Scientist: What is the target?

Colleague: It is the fluorescence recovery protein of Cyanobacteriota, which helps switch off photoprotection. The site is mostly helical, running from Ile16 to Gln30 and taking in Arg37 and Glu91, with a loop from Phe67 to Arg70 alongside.

Scientist: The target sequence is: MVESALITWSDDEQAIAEEAFSCAYARAVQTVISTVRREADSINNAQSLWRLHDYLSTQRHVMEGRFDFRLEGILFVFASLVKENLLDLQELDGLDADKLAKIKAMSRF

The starting binder, a nanobody, is: QVQLVESGGGLVQPGGSLRLSCAASGSIGKVFISGWYRQAPGKQRELVAHISRRGTIDYADSVKGRFTISRDNAKNTVYLQMNSLKPEDTAVYYCNEYDLVRLPSGGKTVRGSDSWGQGTQVTVSS

Here is the predicted structure of the unmutated complex.
Amino acid sequence: MVESALITWSDDEQAIAEEAFSCAYARAVQTVISTVRREADSINNAQSLWRLHDYLSTQRHVMEGRFDFRLEGILFVFASLVKENLLDLQELDGLDADKLAKIKAMSRF
Amino acid sequence: QVQLVESGGGLVQPGGSLRLSCAASGSIGKVFISGWYRQAPGKQRELVAHISRRGTIDYADSVKGRFTISRDNAKNTVYLQMNSLKPEDTAVYYCNEYDLVRLPSGGKTVRGSDSWGQGTQVTVSS
């Protein structure tokens, strides 16, 4: 029989995580909106038109995959958000030290 | 269900100040982010500022240093202090709130309201 270790989240830690996730989401959406508006102003041929389509299609898939809040995978999500400057690690202050260390380590890859 | 009411708009000269209020009432859920948006005639609605329940703040570049967003959790009210107002700030200002909603797949994601209120008019004219 193989037992898995349980990662526990206090109510306070869950609240911190949910808020950080939500702030990062809002920043990500604003980044995409700003990019779409800027690129739309530069459209002058079919090539630039389809580049904007491709960009938005890619961003939709990335955002739908990334912004699915589950405690089991959230440390990896936070690491990716920190790496991309959508989240500061300090916004996660209040998570236990083991969680913060894992996020910091994973964000460097 | 949450009802949001914007107030505090008005007519002001350039360089002046206004303070907007967004009062929430009704079924106030677990709101993680509150935001102010604005829409000038003939333009698209744009973000002005976000504030999280724990106080994390993001501003649009065009208002940094001039506008301050804050919240009073006891009154369920979010404020936008607007200083050094410019004619370019003329718009209808709206607030919105974002919550986490459960997905059919079992996770959660962020959802804002698709319904916007009446807003509050801010007019900056010389």
């Amino acid at each position: 029989m193989v037992e898995s270790a349980l990662i526990t989240w206090s109510d306070d830690e869950q609240a911190i995580a949910e808020e950080a996730f939500s702030c990062a989401y809002a920043r990500a959406v604003q980044t995409v909106i700003s990019t779409v508006r800027r690129e739309a102003d530069s459209i002058n041929n079919a090539q630039s038109l389809w580049r904007l389509h491709d960009y938005l299609s890619t961003q939709r898939h990335v955002m739908e995959g990334r912004f699915d809040f589950r405690l089991e995978g959230i440390l990896f999500v936070f690491a990716s958000l920190v790496k991309e400057n959508l989240l500061d690690l300090q916004e996660l202050d209040g998570l236990d030290a083991d969680k913060l260390a894992k996020i910091k380590a994973m964000s460097r890859f | 269900q949450v009802q949001l009411v914007e107030s505090g708009g008005g007519l002001v000269q350039p360089g002046g100040s206004l303070r907007l209020s967004c009062a929430a009432s009704g079924s106030i859920g677990k709101v993680f982010i509150s935001g102010w948006y604005r829409q000038a005639p003939g333009k698209q609605r744009e973000l002005v500022a976000h504030i999280s329940r724990r106080g994390t703040i993001d501003y649009a570049d065009s208002v940094k240093g001039r506008f301050t967003i804050s919240r009073d959790n006891a009154k369920n009210t979010v404020y936008l202090q607007m200083n050094s107002l410019k004619p370019e700030d003329t718009a209808v200002y709206y607030c919105n709130e974002y919550d986490l909603v459960r997905l059919p797949s079992g996770g959660k994601t962020v959802r804002g309201s698709d319904s916007w209120g009446q807003g509050t008019q801010v007019t900056v004219s010389s």

Colleague: Numbering is sequential along each chain and follows no antibody scheme. Every structure and every verdict on binding here is computed, not measured. Each mutant is built on the incumbent, the best design so far, and compared with it.

Scientist: Gly107 in the binder's CDR3 only grazes the target's Asp68, Phe69 and Arg70. Does Gly107→Tyr improve binding?

Colleague: No, predicted binding is far worse, and no reliable pose emerges. The loop may need glycine's flexibility, or may lack room for a ring.

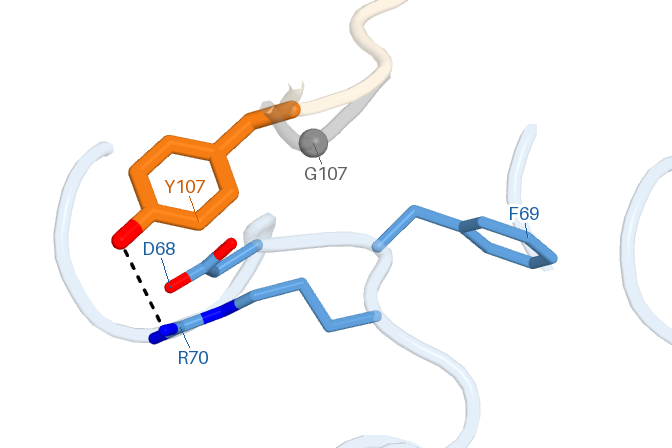
Gly107→Tyr near the target's Asp68, Phe69 and Arg70, with the old residue gray, the new one orange and the target's residues blue. These views use one predicted model apiece and draw its polar contacts as dashes; the text goes by what most predictions agree on, which may be fewer bonds.

Scientist: Ile33 in CDR1 rests on the target's Ser22 and Cys23, and Ser105 in CDR3 hydrogen-bonds to its Arg70. With Ile33→Val + Ser105→Glu, does the binder hold on any differently?

Colleague: Yes, it is predicted to lose much of its hold, with no dependable pose. Glutamate might seem a natural partner for Arg70, but it is longer than serine and may not fit. This mutant alone cannot tell us which replacement is responsible.

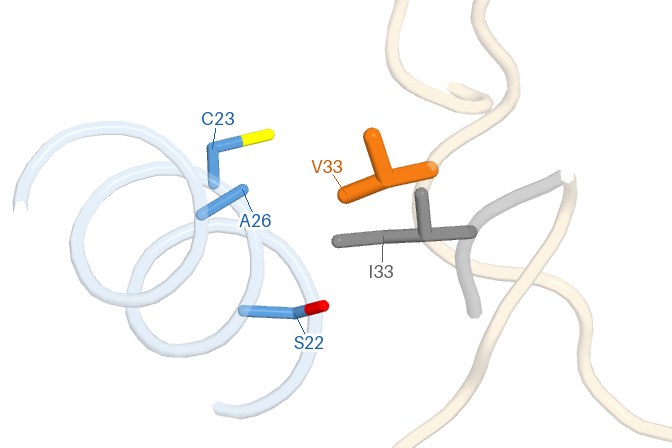
Ile33→Val with the target's Ser22, Cys23 and Ala26.

Scientist: Gly55 in CDR2 just brushes the target's Glu19. How does Gly55→Lys stack up against the incumbent?

Colleague: Roughly level in the prediction, so it isn't kept. The lysine finds no lasting partner and probably faces solvent. The binder's Gln44 also loses its hydrogen bond to the target's Arg37, at little apparent cost.

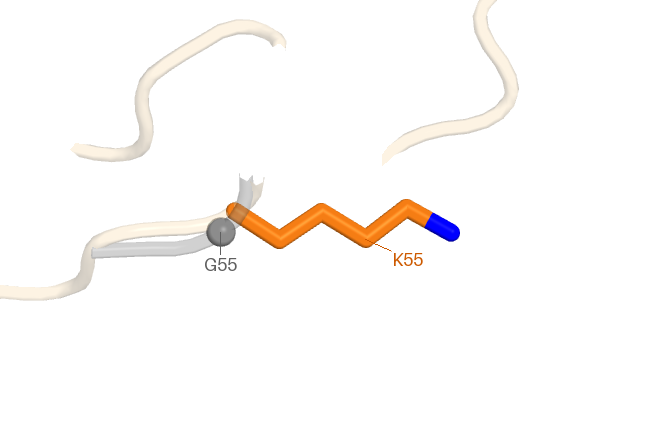
Gly55→Lys, with no target residue near enough to be drawn.

Scientist: Lys30 in CDR1 forms a salt bridge with the target's Glu18, and Thr56 in CDR2 lies against its Cys23. Does Lys30→Arg + Thr56→Ile weaken binding?

Colleague: No, it strengthens predicted binding, and this mutant becomes the incumbent. Arg30 keeps the salt bridge, while Ile56 covers Cys23 and also reaches the target's Glu91. A larger nonpolar side chain plausibly suits that cysteine, but the credit belongs to the pair.

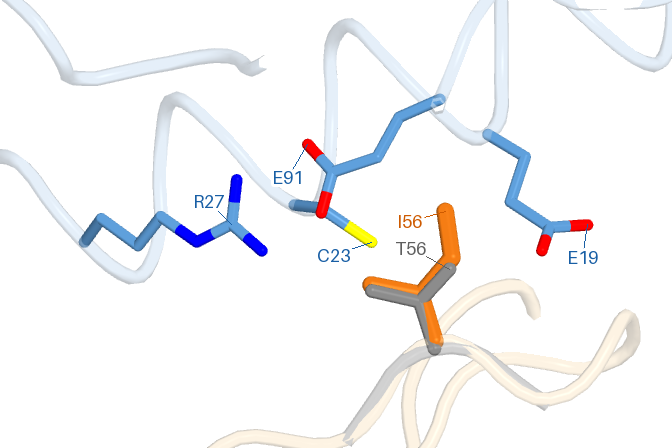
Thr56→Ile with the target's Glu19, Cys23, Arg27 and Glu91.

Scientist: Phe32 in CDR1 leans on the target's Glu18 and Glu19. True or false: Phe32→Met strengthens binding.

Colleague: True, predicted binding improves, and Met32 is carried forward. It keeps those contacts and adds the target's Ser22. A flexible side chain probably follows the helix surface more closely than a rigid ring does.

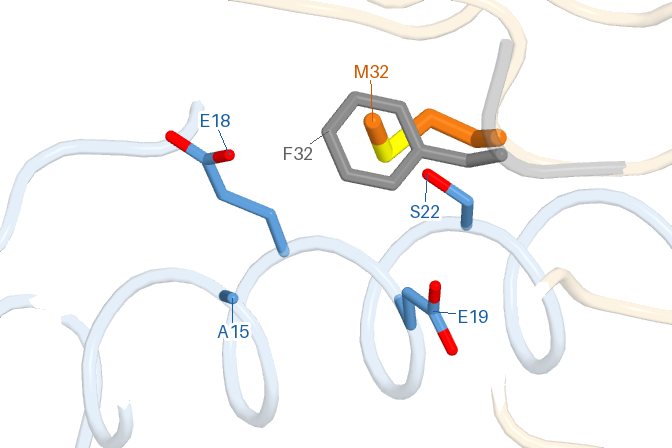
Phe32→Met with the target's Ala15, Glu18, Glu19 and Ser22.

Scientist: Lys108 in CDR3 has a salt bridge to the target's Glu18, and both packs against its Phe69 and hydrogen-bonds to it, backbone to backbone. Does Lys108→Leu impair binding?

Colleague: No, modeled binding is left intact, though without a gain the incumbent stays. Leucine gives up the salt bridge but keeps the packing and the backbone bond. That suggests the charge here is dispensable.

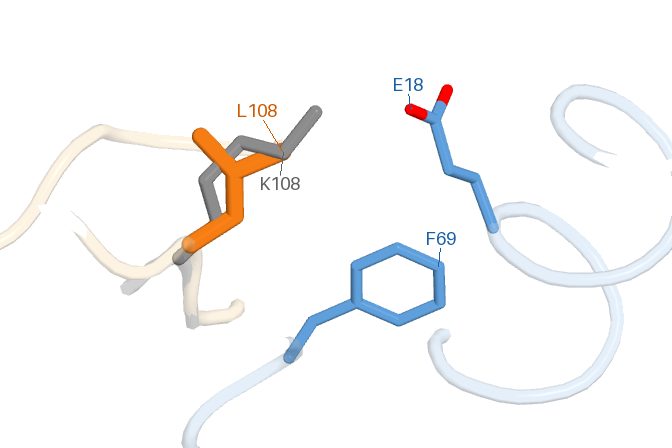
Lys108→Leu with the target's Glu18 and Phe69.

Scientist: Arg54 in CDR2 lies against the target's Ile16 and Glu19, with a backbone hydrogen bond to the latter. Thr109 in CDR3 hydrogen-bonds to the backbone of the target's Phe67. Does Arg54→Glu + Thr109→Asn improve binding?

Colleague: No, it makes predicted binding much worse, and the model finds no trustworthy pose. Glu54 would put negative charge beside Glu19, and asparagine may not reproduce threonine's hydrogen bond. Either or both could be responsible.

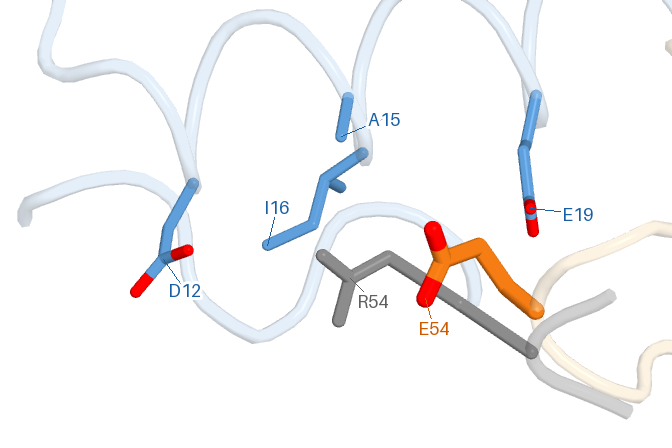
Arg54→Glu overlaid on the incumbent's pose, with the target's Asp12, Ala15, Ile16 and Glu19.

Scientist: Leu103 in CDR3 sits against the target's Asp68. If we swap in Leu103→Arg, does the hold change?

Colleague: Yes, the computed hold is far weaker. Arginine makes no stable contact, even with an aspartate there, and the binder shifts. Its Met32 leaves the target's Glu18 and Ser22, and its Leu100 trades Glu18 for Tyr25. Its Lys108 meets the target's Glu64 but also nears the like-charged Arg60. Leucine's packing may help keep the loop seated.

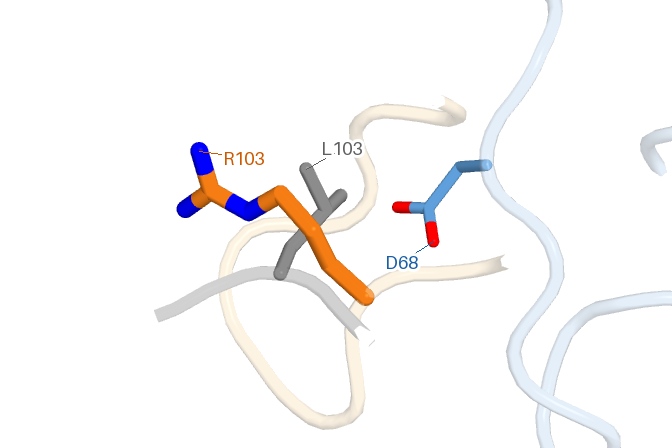
Leu103→Arg with the target's Asp68.

Scientist: Arg53 in CDR2 makes only glancing contact with the target's Glu19. Where does Arg53→Ile stand against the incumbent?

Colleague: It is predicted to be about even, so arginine stays. Isoleucine is just as marginal against Glu19, which suggests this side chain contributes little.

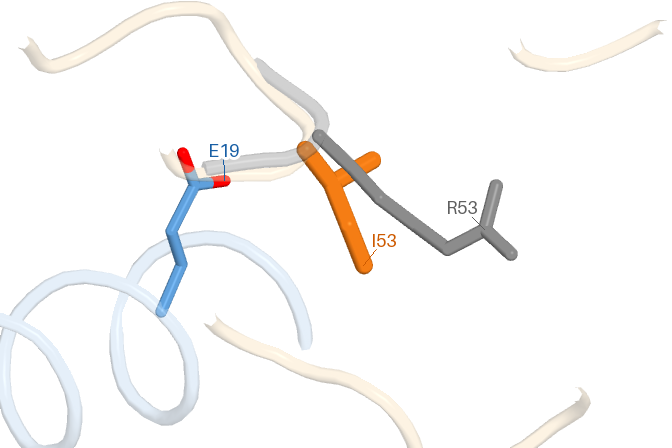
Arg53→Ile with the target's Glu19.

Scientist: The binder's Ile33 still rests on the target's Ser22 and Cys23, while Asp58 in CDR2 packs against its Arg27 and forms a salt bridge with it. Does Ile33→Leu + Asp58→Glu weaken binding?

Colleague: Yes, the prediction is that it does. Leu33 merely skims Ser22, Cys23 and Ala26. Glu58 keeps its Arg27 contacts but comes close to the target's Glu91, another negative charge. Looser packing, repulsion or both may outweigh a new hydrogen bond from the binder's Ser105 to the target's Asp68.

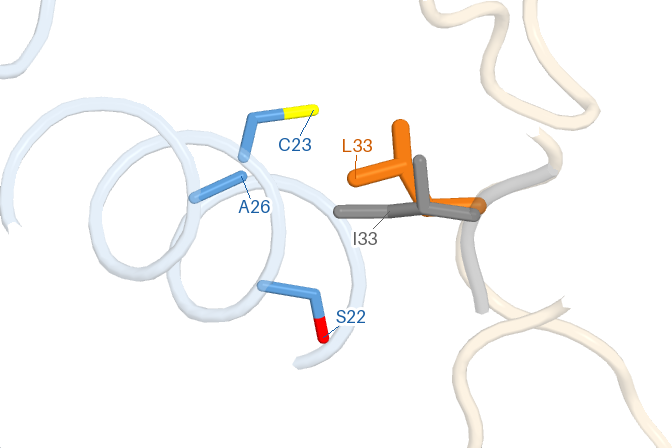
Ile33→Leu with the target's Ser22, Cys23 and Ala26.

Scientist: Tyr98 in CDR3 packs against the target's Tyr25 and Ala26. True or false: Tyr98→Gln strengthens binding.

Colleague: False, predicted binding gets weaker. Glutamine hardly reaches Ala26, and the pose moves. The binder's Met32 loses the target's Glu18, Leu100 loses Phe21, and Ser105 loses its backbone hydrogen bond with Arg70. The ring seems to brace the wider interface.

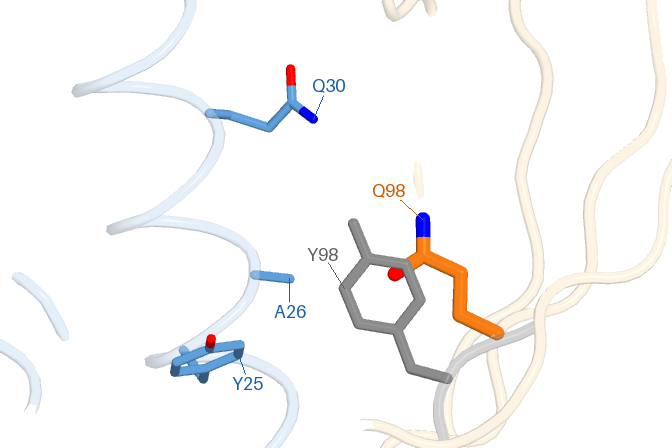
Tyr98→Gln with the target's Tyr25, Ala26 and Gln30.

Scientist: Starting again from that tyrosine on Tyr25 and Ala26, does Tyr98→Glu impair binding?

Colleague: Yes, predicted binding is severely impaired. Glutamate keeps no consistent contact with the target. Like glutamine it lacks the ring, and it probably pays extra for bringing a charge to a largely nonpolar patch.

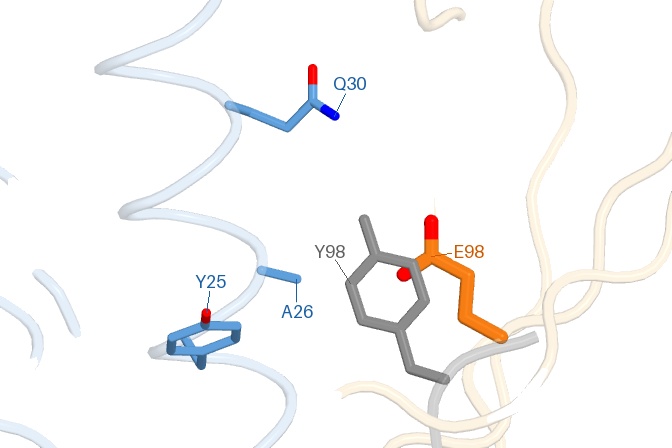
Tyr98→Glu with the target's Tyr25, Ala26 and Gln30.

Scientist: Back to the binder's Ile33, against the target's Ser22 and Cys23. Does Ile33→Pro improve binding?

Colleague: No, predicted binding falls sharply, with no convincing pose. Proline restricts the backbone and removes an amide hydrogen, which may distort this end of CDR1.

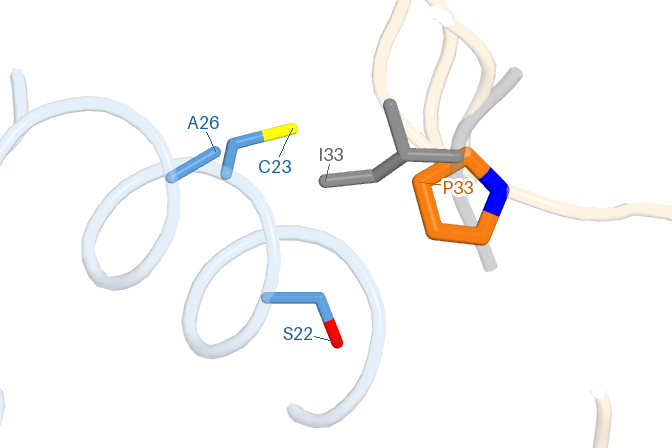
Ile33→Pro overlaid on the incumbent's pose, with the target's Ser22, Cys23 and Ala26.

Scientist: Val110 in CDR3 nestles among the target's Phe21, Ser22 and Tyr25. Does the binder hold on differently with Val110→Trp?

Colleague: Yes, its predicted grip is much weaker. Tryptophan still touches Ser22 and Tyr25, and even hydrogen-bonds to the serine, but it loses Phe21. It is probably too bulky for the hollow that valine fills.

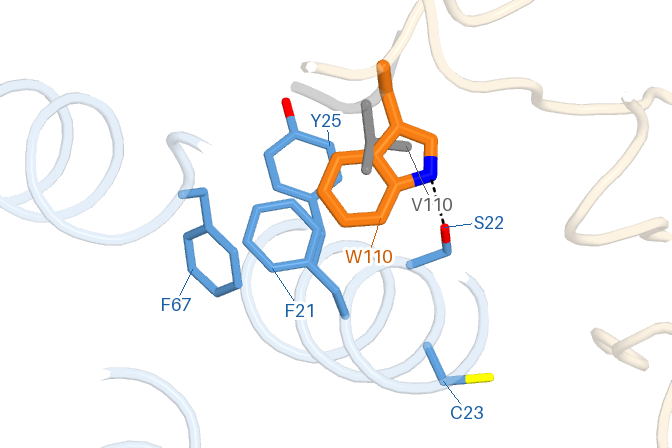
Val110→Trp with the target's Phe21, Ser22, Cys23, Tyr25 and Phe67.

Scientist: The binder's Ile56 touches the target's Cys23 and Glu91, and its Ser105 hydrogen-bonds to Arg70. How does Ile56→Arg + Ser105→Lys compare with the incumbent?

Colleague: It is predicted to be far behind, without a credible pose. Arg56 would bring positive charge near the target's Arg27, and Lys105 would do the same near Arg70. Their effects can't be separated, though both mutants with a long, charged residue at 105 fare badly.

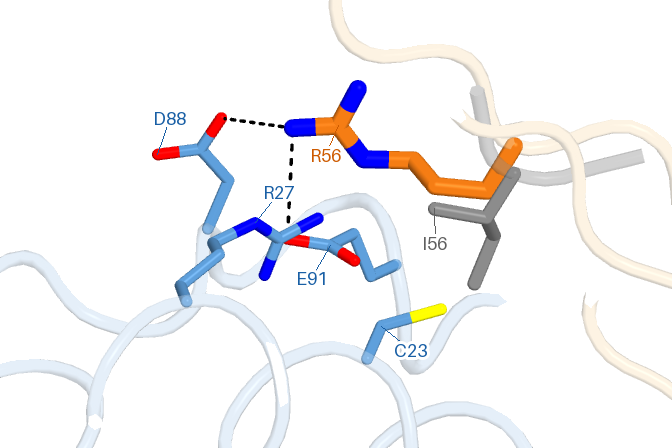
Ile56→Arg with the target's Cys23, Arg27, Asp88 and Glu91.

Scientist: With the binder's Ile33 on the target's Ser22 and Cys23 as before, does Ile33→Val alone weaken binding?

Colleague: No, it strengthens predicted binding, and this mutant becomes the incumbent. Valine touches the same residues, so the contacts don't explain the gain. It may fit more easily while keeping the branch next to the backbone that leucine lacks. This also points to Ser105→Glu as the trouble in the earlier pair, although the binder has since changed elsewhere.

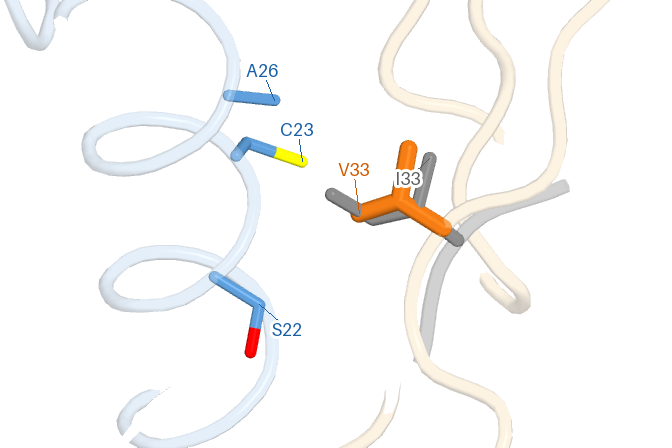
Ile33→Val with the target's Ser22, Cys23 and Ala26.

Scientist: Which design is best overall?

Colleague: That one, which carries Lys30→Arg + Phe32→Met + Ile33→Val + Thr56→Ile. It is predicted to bind far better than the starting design, with a confidently modeled interface. In it, the binder's Arg54 forms a salt bridge with the target's Glu19, while its Arg30 no longer shows one with Glu18.

Its sequence is: QVQLVESGGGLVQPGGSLRLSCAASGSIGRVMVSGWYRQAPGKQRELVAHISRRGIIDYADSVKGRFTISRDNAKNTVYLQMNSLKPEDTAVYYCNEYDLVRLPSGGKTVRGSDSWGQGTQVTVSS

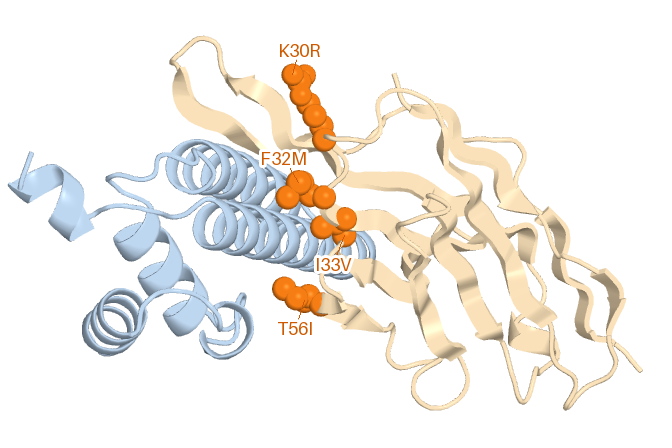
The whole final complex, with the target pale blue, the binder pale orange and the side chains that differ from the start as orange spheres.

Scientist: So what does this target want from a binder?

Colleague: The predictions favor close, mostly nonpolar packing along the target's helix from Glu18 to Ala26. On the binder, that means a flexible methionine at 32, small branched valines at 33 and 110, and an aromatic ring at 98. Leu100 packs there too, and Ile56 covers the target's Cys23, though it is never tested alone.

Polar contacts surround this core. The binder's Ser52 and Arg54 meet the target's Glu19, Asp58 pairs with Arg27, and framework residues Gln44 and Arg45 reach Arg37. Along the target's loop, the predictions favor keeping the binder's Leu103, Ser105, Gly107 and Thr109, along with the backbone hydrogen bond at 108. Binder positions 53, 55 and 108 each tolerate a very different side chain, without gain.

The predictions disfavor bulk at 107 or 110, proline at 33, glutamine or glutamate at 98, and arginine at 103. Paired replacements also cast doubt on leucine at 33, asparagine at 109, glutamate at 54 or 58, and long charged residues at 56 or 105. On this surface, fit seems to count for more than having an opposite charge nearby.